Fitting a nanobody to a TfoX N-terminal domain

A surface that mixes oily side chains with charged ones poses a chemical problem: a binder must cover the first kind without leaving the second stripped of water and unpaired. The site considered here, on a bacterial TfoX N-terminal domain-containing protein, is such a surface. Its strands and helices present leucines, valines and a phenylalanine alongside arginines and acidic residues. All structures and outcomes here are computed predictions, and none comes from an experiment.

Target sequence: MFGGVGLYRGDLFFAIVARDVLYLKVDDETRGSFERIGSRPFRPYPDRPGSMQYYDVPLAVLEDADDLLRRARGAVAAAQRGGEKKSTRRRR

Starting nanobody: QVQLQESGGGLVQAGGSLRLSCAASGSNLSDGLSGWYRQAPGKQREFVAISIDKTSLYAGSVKGRFTISRDNAKNTVYLQMNSLEPEDTAVYYCNVLSPEGAYWGQGTQVTVSA

Co-folded model of the target and the binder:
Amino acid sequence: MFGGVGLYRGDLFFAIVARDVLYLKVDDETRGSFERIGSRPFRPYPDRPGSMQYYDVPLAVLEDADDLLRRARGAVAAAQRGGEKKSTRRRR
Amino acid sequence: QVQLQESGGGLVQAGGSLRLSCAASGSNLSDGLSGWYRQAPGKQREFVAISIDKTSLYAGSVKGRFTISRDNAKNTVYLQMNSLEPEDTAVYYCNVLSPEGAYWGQGTQVTVSA
């Protein structure tokens, strides 16, 4: 639908890969750390207004495995806080 | 507990190929991220490739020459390295994010001679 692949840890939707770019879930607690490095939010439909609270992971972060791992764990935590898991009964 | 065992490194002449393997135990690789990093002498460790579900990301310097793949039945991630150059000489590390945590292999040496 949004031209990318959603990534889950269990039922938690925490990341997107689209057009060779990794995006990680953020919330009010973590968004600032992405904005400080110039990351931008994912736009599921580039020719329409609107974005998702998933911010791009720049090459500098990809090349710093410890930072990438830290940010990925932060994305799972942000998904947990935001209730991205709407219902456990929805799993098959 | 998750354990990673890398293999497949060695000495190869420029233009040659190697296939690295990373066998995981204690966790299912299909549930997360797995990838390869490398570190050359005197340099910072750098990203090489990540396998994410049905897609992959590559460092620009290896795109088109290296291919990451996964065999879920063997719980193993691979890095096929073609058209090797001396600049590819490094210790290659397997990395896995799983539900239990983040894990690293011990590394396997790849040496590409001119």

Numbering runs sequentially along each chain and follows no antibody scheme. Residues belong to the binder unless marked as the target's. Each trial makes one or more replacements in the template, meaning the best design so far, and is compared with it.

1. The replacement I50E puts a carboxylate in CDR2, where the isoleucine only grazes target L62 and L68. The variant is predicted to bind far more weakly, and I50 stays. No reliable pose emerges for it. A likely reason is that glutamate would give up water beside these leucines without finding a positive partner.

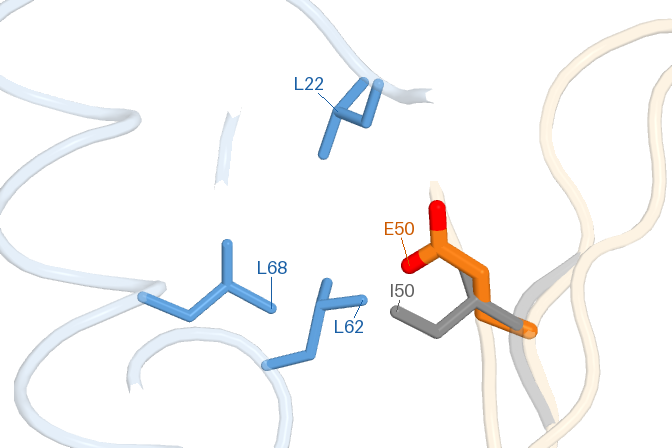
I50E overlaid on the template's pose near target L22, L62 and L68, with the old side chain in gray, the new one in orange and target residues in blue. Only one of the repeated predictions is pictured each time, with dashes for its possible hydrogen bonds; the text goes by what most predictions agree on, which may be fewer bonds.

2. T55M lengthens a CDR2 side chain that rests against V17, on a target strand. This design is expected to be a weaker binder and is set aside. Its placement on the target is uncertain, but methionine may need more room than this spot offers.

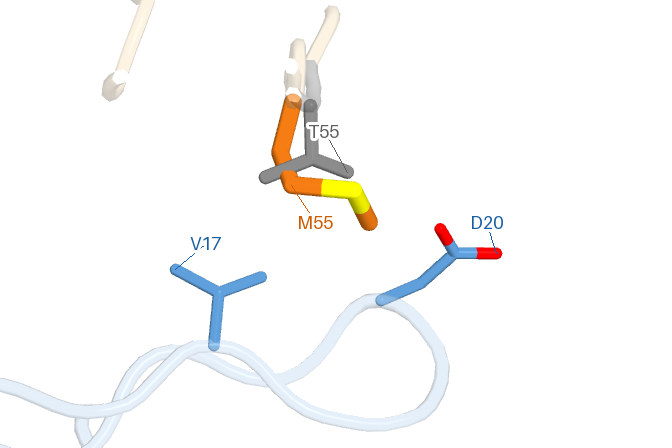
T55M beside target V17 and D20.

3. L97V+A102Q alters two CDR3 residues that both lie against L69, on a target helix. The pair is predicted to bind more weakly, so neither replacement is kept. There is no dependable pose from which to read new contacts. Valine's branching near the backbone or glutamine's polar bulk could disturb the fit, and the trial cannot separate them.

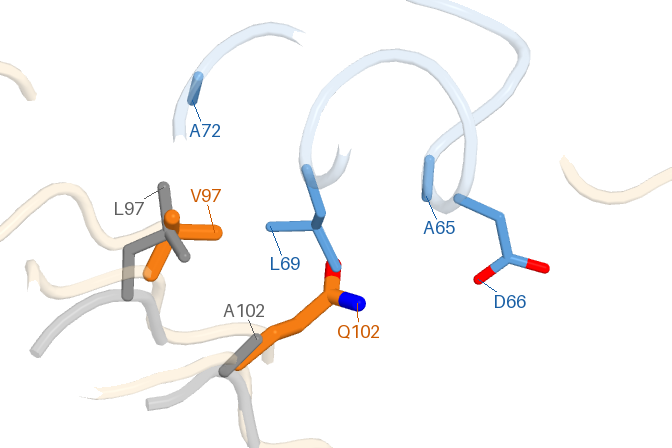
L97V+A102Q overlaid on the template's pose, with target A65, D66, L69 and A72.

4. T55A trims the threonine touching target V17 to a methyl group. The variant is predicted to bind more tightly and becomes the template. A55 still meets target V17, while D53 gains contact with target L7, and K54 with target V5. Taken with the methionine result, this suggests that a small side chain lets CDR2 settle closer to the target's strands.

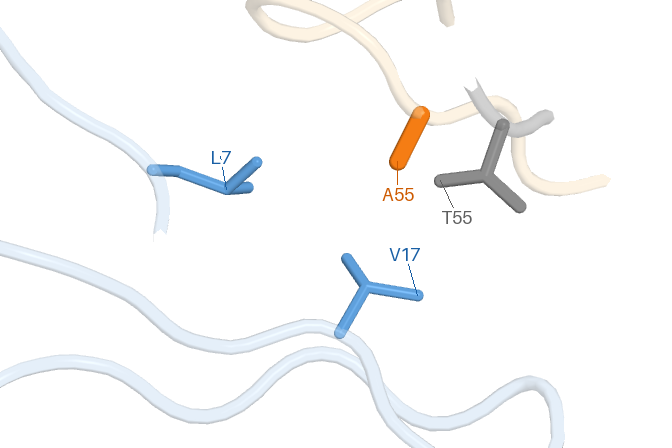
T55A with target L7 and V17.

5. L97N substitutes a polar amide for a leucine that, in the current template, contacts target L68 and L69. The result is expected to be a stronger binder, and N97 joins A55 in the template. Asparagine keeps the contact with target L69. Elsewhere, framework F47 gains a backbone hydrogen bond to target E63, and P99 loses contact with target R9. A small shift of the whole binder may be responsible, since the local contacts alone do not explain the gain.

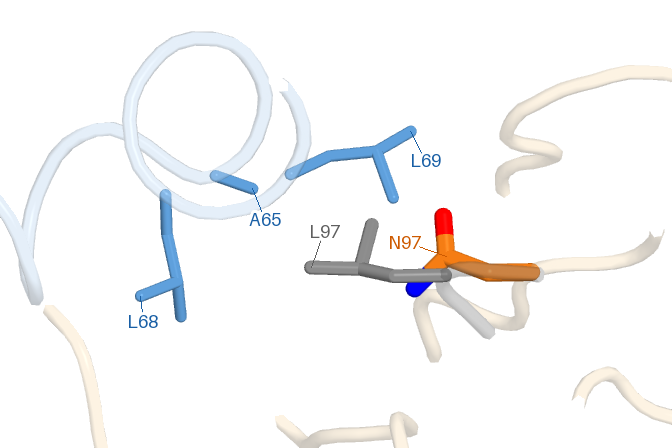
L97N with target A65, L68 and L69.

6. D53Q+K54G removes two adjacent charges from CDR2. D53 lies against target L7 and hydrogen-bonds to the backbone of target Y8, while K54 only brushes target L7. The variant is predicted to bind more weakly, leaving the template unchanged. Q53 touches target L7 and F14 but lacks the hydrogen bond, G54 makes no lasting contact, and framework K63 adds packing against target D20. Losing the aspartate or loosening the loop with glycine could each contribute.

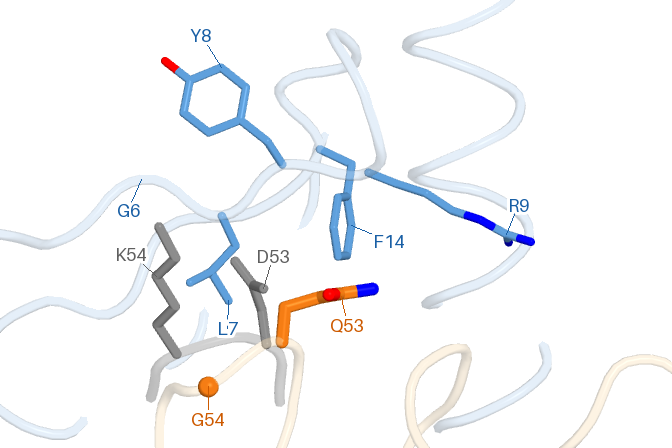
D53Q+K54G near target G6, L7, Y8, R9 and F14.

7. L33A shortens the CDR1 leucine that sits against target L68. This is expected to be a far weaker binder, so L33 is retained. The variant cannot be placed with confidence. Alanine probably falls short of the target helix, leaving a gap where nonpolar surfaces had met.

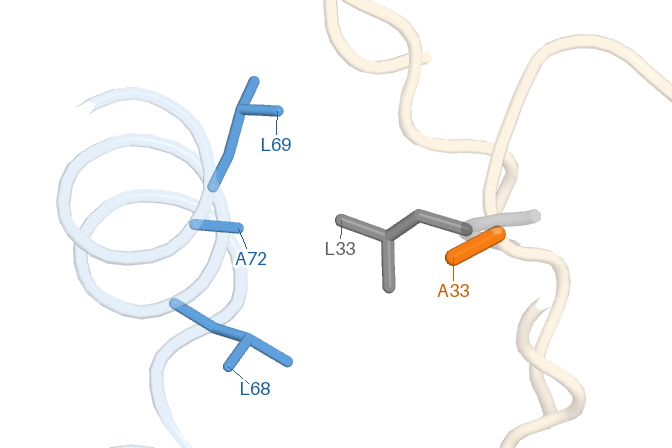
L33A with target L68, L69 and A72.

8. I52W introduces a large aromatic ring where the CDR2 isoleucine contacts target L7 and F14. The design is predicted to bind much more weakly and is dropped. Tryptophan keeps those partners and also reaches target L22, so the contacts do not account for the loss. Its rigid ring may fit awkwardly among them, since touching more of a target need not mean fitting it better.

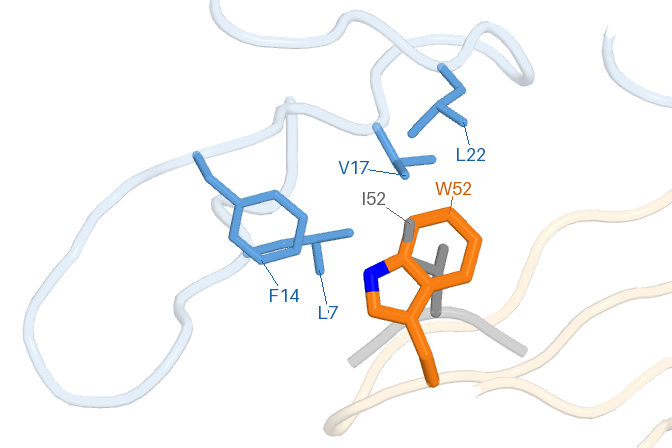
I52W among target L7, F14, V17 and L22.

9. D53Q now appears alone, replacing the aspartate that touches target L7 and bonds to the backbone of target Y8. The variant is expected to be a weaker binder, and D53 stays. Glutamine preserves both interactions and adds target F14. Thus neither K54G nor a broken hydrogen bond is needed for a loss like that in trial 6. Aspartate's shorter reach, or its negative charge near target R9, may be what matters.

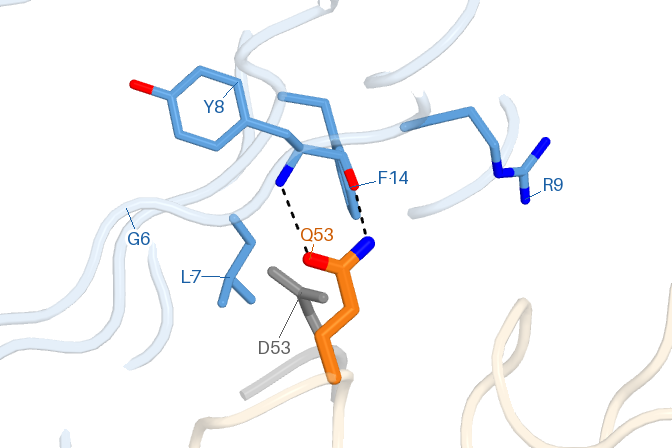
D53Q near target G6, L7, Y8, R9 and F14.

10. I52S puts a small hydroxyl side chain in place of the isoleucine lying on target L7 and F14. Binding is predicted to be far weaker, and the template keeps I52. No trustworthy pose is available, but serine presumably covers these oily residues poorly. Together with the tryptophan result, this points to a need for both nonpolar character and moderate size.

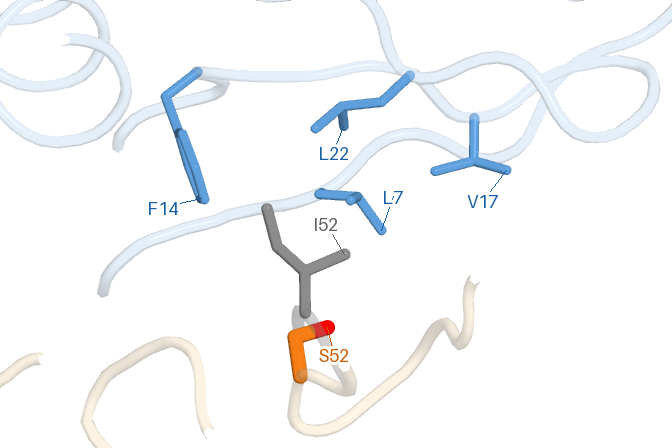
I52S overlaid on the template's pose, with target L7, F14, V17 and L22.

11. P99D places an acid in CDR3, where proline makes only glancing contact with target R73. The variant is predicted to bind about as tightly as the template and is not adopted. D99 forms a salt bridge with target R9. The cost of taking water from the charges, or of losing proline's rigidity, may cancel that attraction.

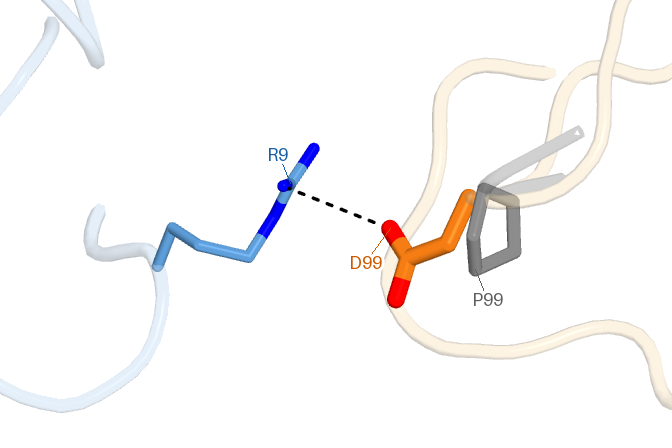
P99D with target R9.

12. L33F+P99F puts aromatic rings in place of the leucine on target L68 and the proline grazing target R73. Predicted binding is essentially unchanged, and so is the template. F33 contacts target L68 and L69. F99 spreads across target R9, F14, A72, R73 and V76, with a backbone hydrogen bond to that same R73. D31 also gains a salt bridge to target R9, and K54 a hydrogen bond to the backbone of target G6. Why these additions bring no net benefit is unclear, and the two replacements could have opposing effects.

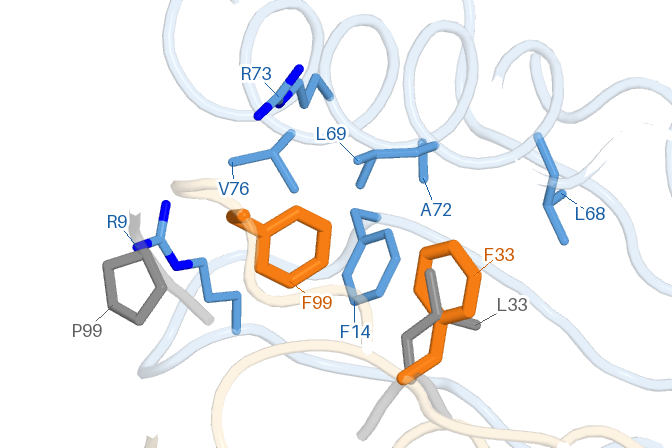
L33F+P99F with the template overlaid on the variant's pose, near target R9, F14, L68, L69, A72, R73 and V76.

13. G32L+P99E adds a side chain at a CDR1 glycine with no stable target contact, and an acid at the proline that skims target R73. The pair is predicted to bind more tightly, and both replacements enter the template. L32 lies against target R9 and F14, whereas E99 has no persistent partner. D31 gains a salt bridge to target R9, N95 meets target A65, and D53 reaches target F14 while losing its bond to the backbone of target Y8. The contacts suggest that leucine fills unused space, but neither replacement is tested alone, and E99 could contribute through charge or loop shape.

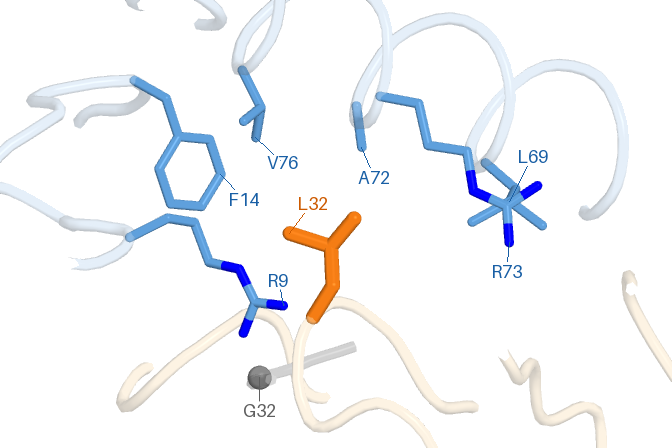
G32L with target R9, F14, L69, A72, R73 and V76.

14. L33W enlarges the leucine that now touches both L68 and L69 of the target. The variant is expected to be a weaker binder, so leucine remains. W33 keeps only target L68, while I50 loses target L62 and L68, and I52 loses target L22. D53 regains its bond to the backbone of target Y8, and L57 picks up target L62. The bulky ring plausibly props the neighboring nonpolar surfaces apart.

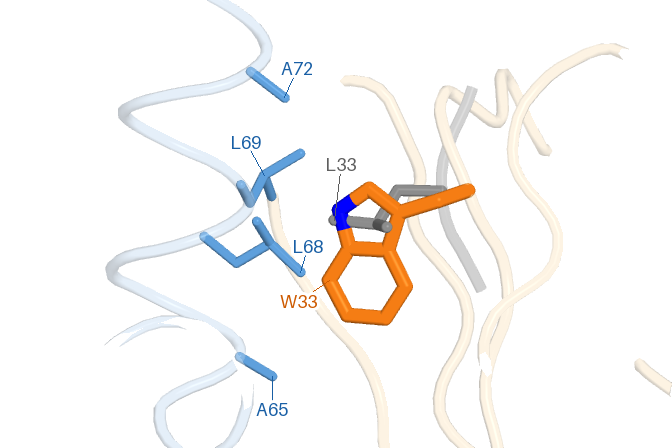
L33W beside target A65, L68, L69 and A72.

15. G101D adds a carboxylate at a CDR3 glycine in light contact with target R73. The design is predicted to bind about equally well and is not carried forward. Aspartate still only brushes that arginine and forms no salt bridge, although D53 recovers its bond to the backbone of target Y8. Placing opposite charges near each other is apparently not enough here.

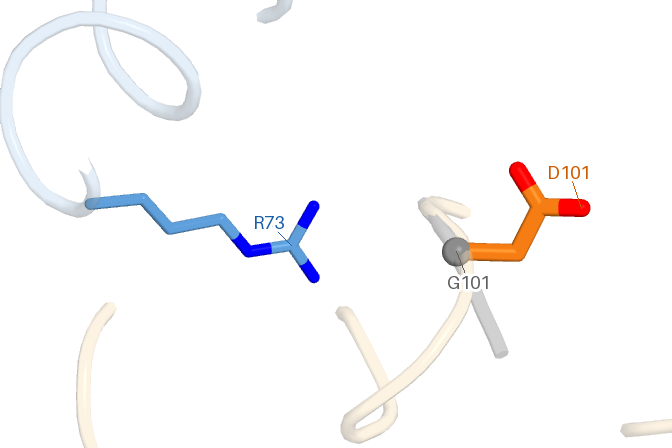
G101D with target R73.

16. L32W puts tryptophan in place of the leucine resting on target R9 and F14. The variant is expected to be neither a stronger nor a weaker binder, and L32 stays. W32 keeps both partners and extends to target L69, A72 and R73, while D53 again bonds to the backbone of target Y8. However, D31 loses its salt bridge to target R9, D53 leaves target F14, and N95 leaves target A65. These gains and losses may roughly balance.

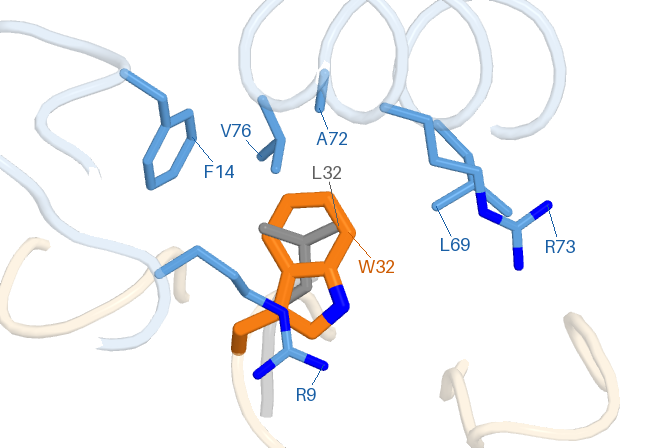
L32W with target R9, F14, L69, A72, R73 and V76.

The best design overall is the template from trial 13, which carries G32L+T55A+L97N+P99E. It is predicted to bind far more tightly than the starting nanobody, and its interface is modelled with confidence.

Final sequence: QVQLQESGGGLVQAGGSLRLSCAASGSNLSDLLSGWYRQAPGKQREFVAISIDKASLYAGSVKGRFTISRDNAKNTVYLQMNSLEPEDTAVYYCNVNSEEGAYWGQGTQVTVSA

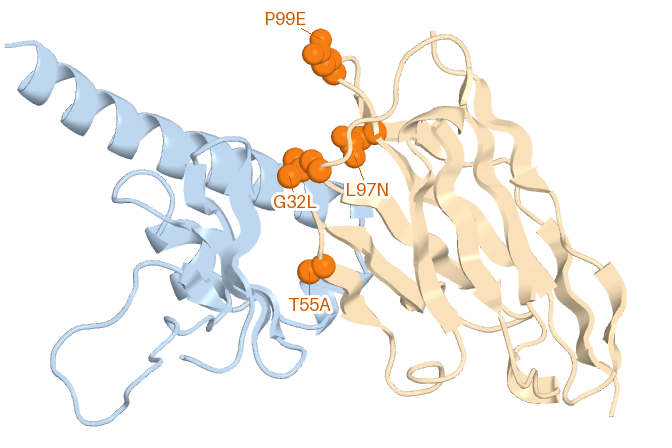
The final complex, with the target in pale blue, the binder in pale orange and the side chains of G32L+T55A+L97N+P99E as orange spheres.

For this target, the predictions favor a core of medium-sized nonpolar side chains: L33 on target L68 and L69, I50 on target L62 and L68, and I52 on target L7, F14 and L22. Around that core they favor a small alanine at binder position 55, aspartate over glutamine at 53, and asparagine over leucine at 97. Leucine at 32, covering target R9 and F14, is favored in combination with glutamate at 99.

Other modelled contacts come from positions that no trial tests. Framework Y37, F47 and W104 meet the helical stretch from target L59 to A65, L57 covers target D20 and L22, and S98 makes a backbone hydrogen bond to target R73. Salt bridges join D31 to target R9 and K63 to target D20.

The predictions argue against an acid at binder position 50, against small side chains or tryptophan at 33 and 52, and against a long side chain at 55. An acid added alone at 99 or 101, or extra aromatic bulk at 32, brings no predicted gain. What they favor is a close match of size and polarity, even where a larger side chain would touch more of the target.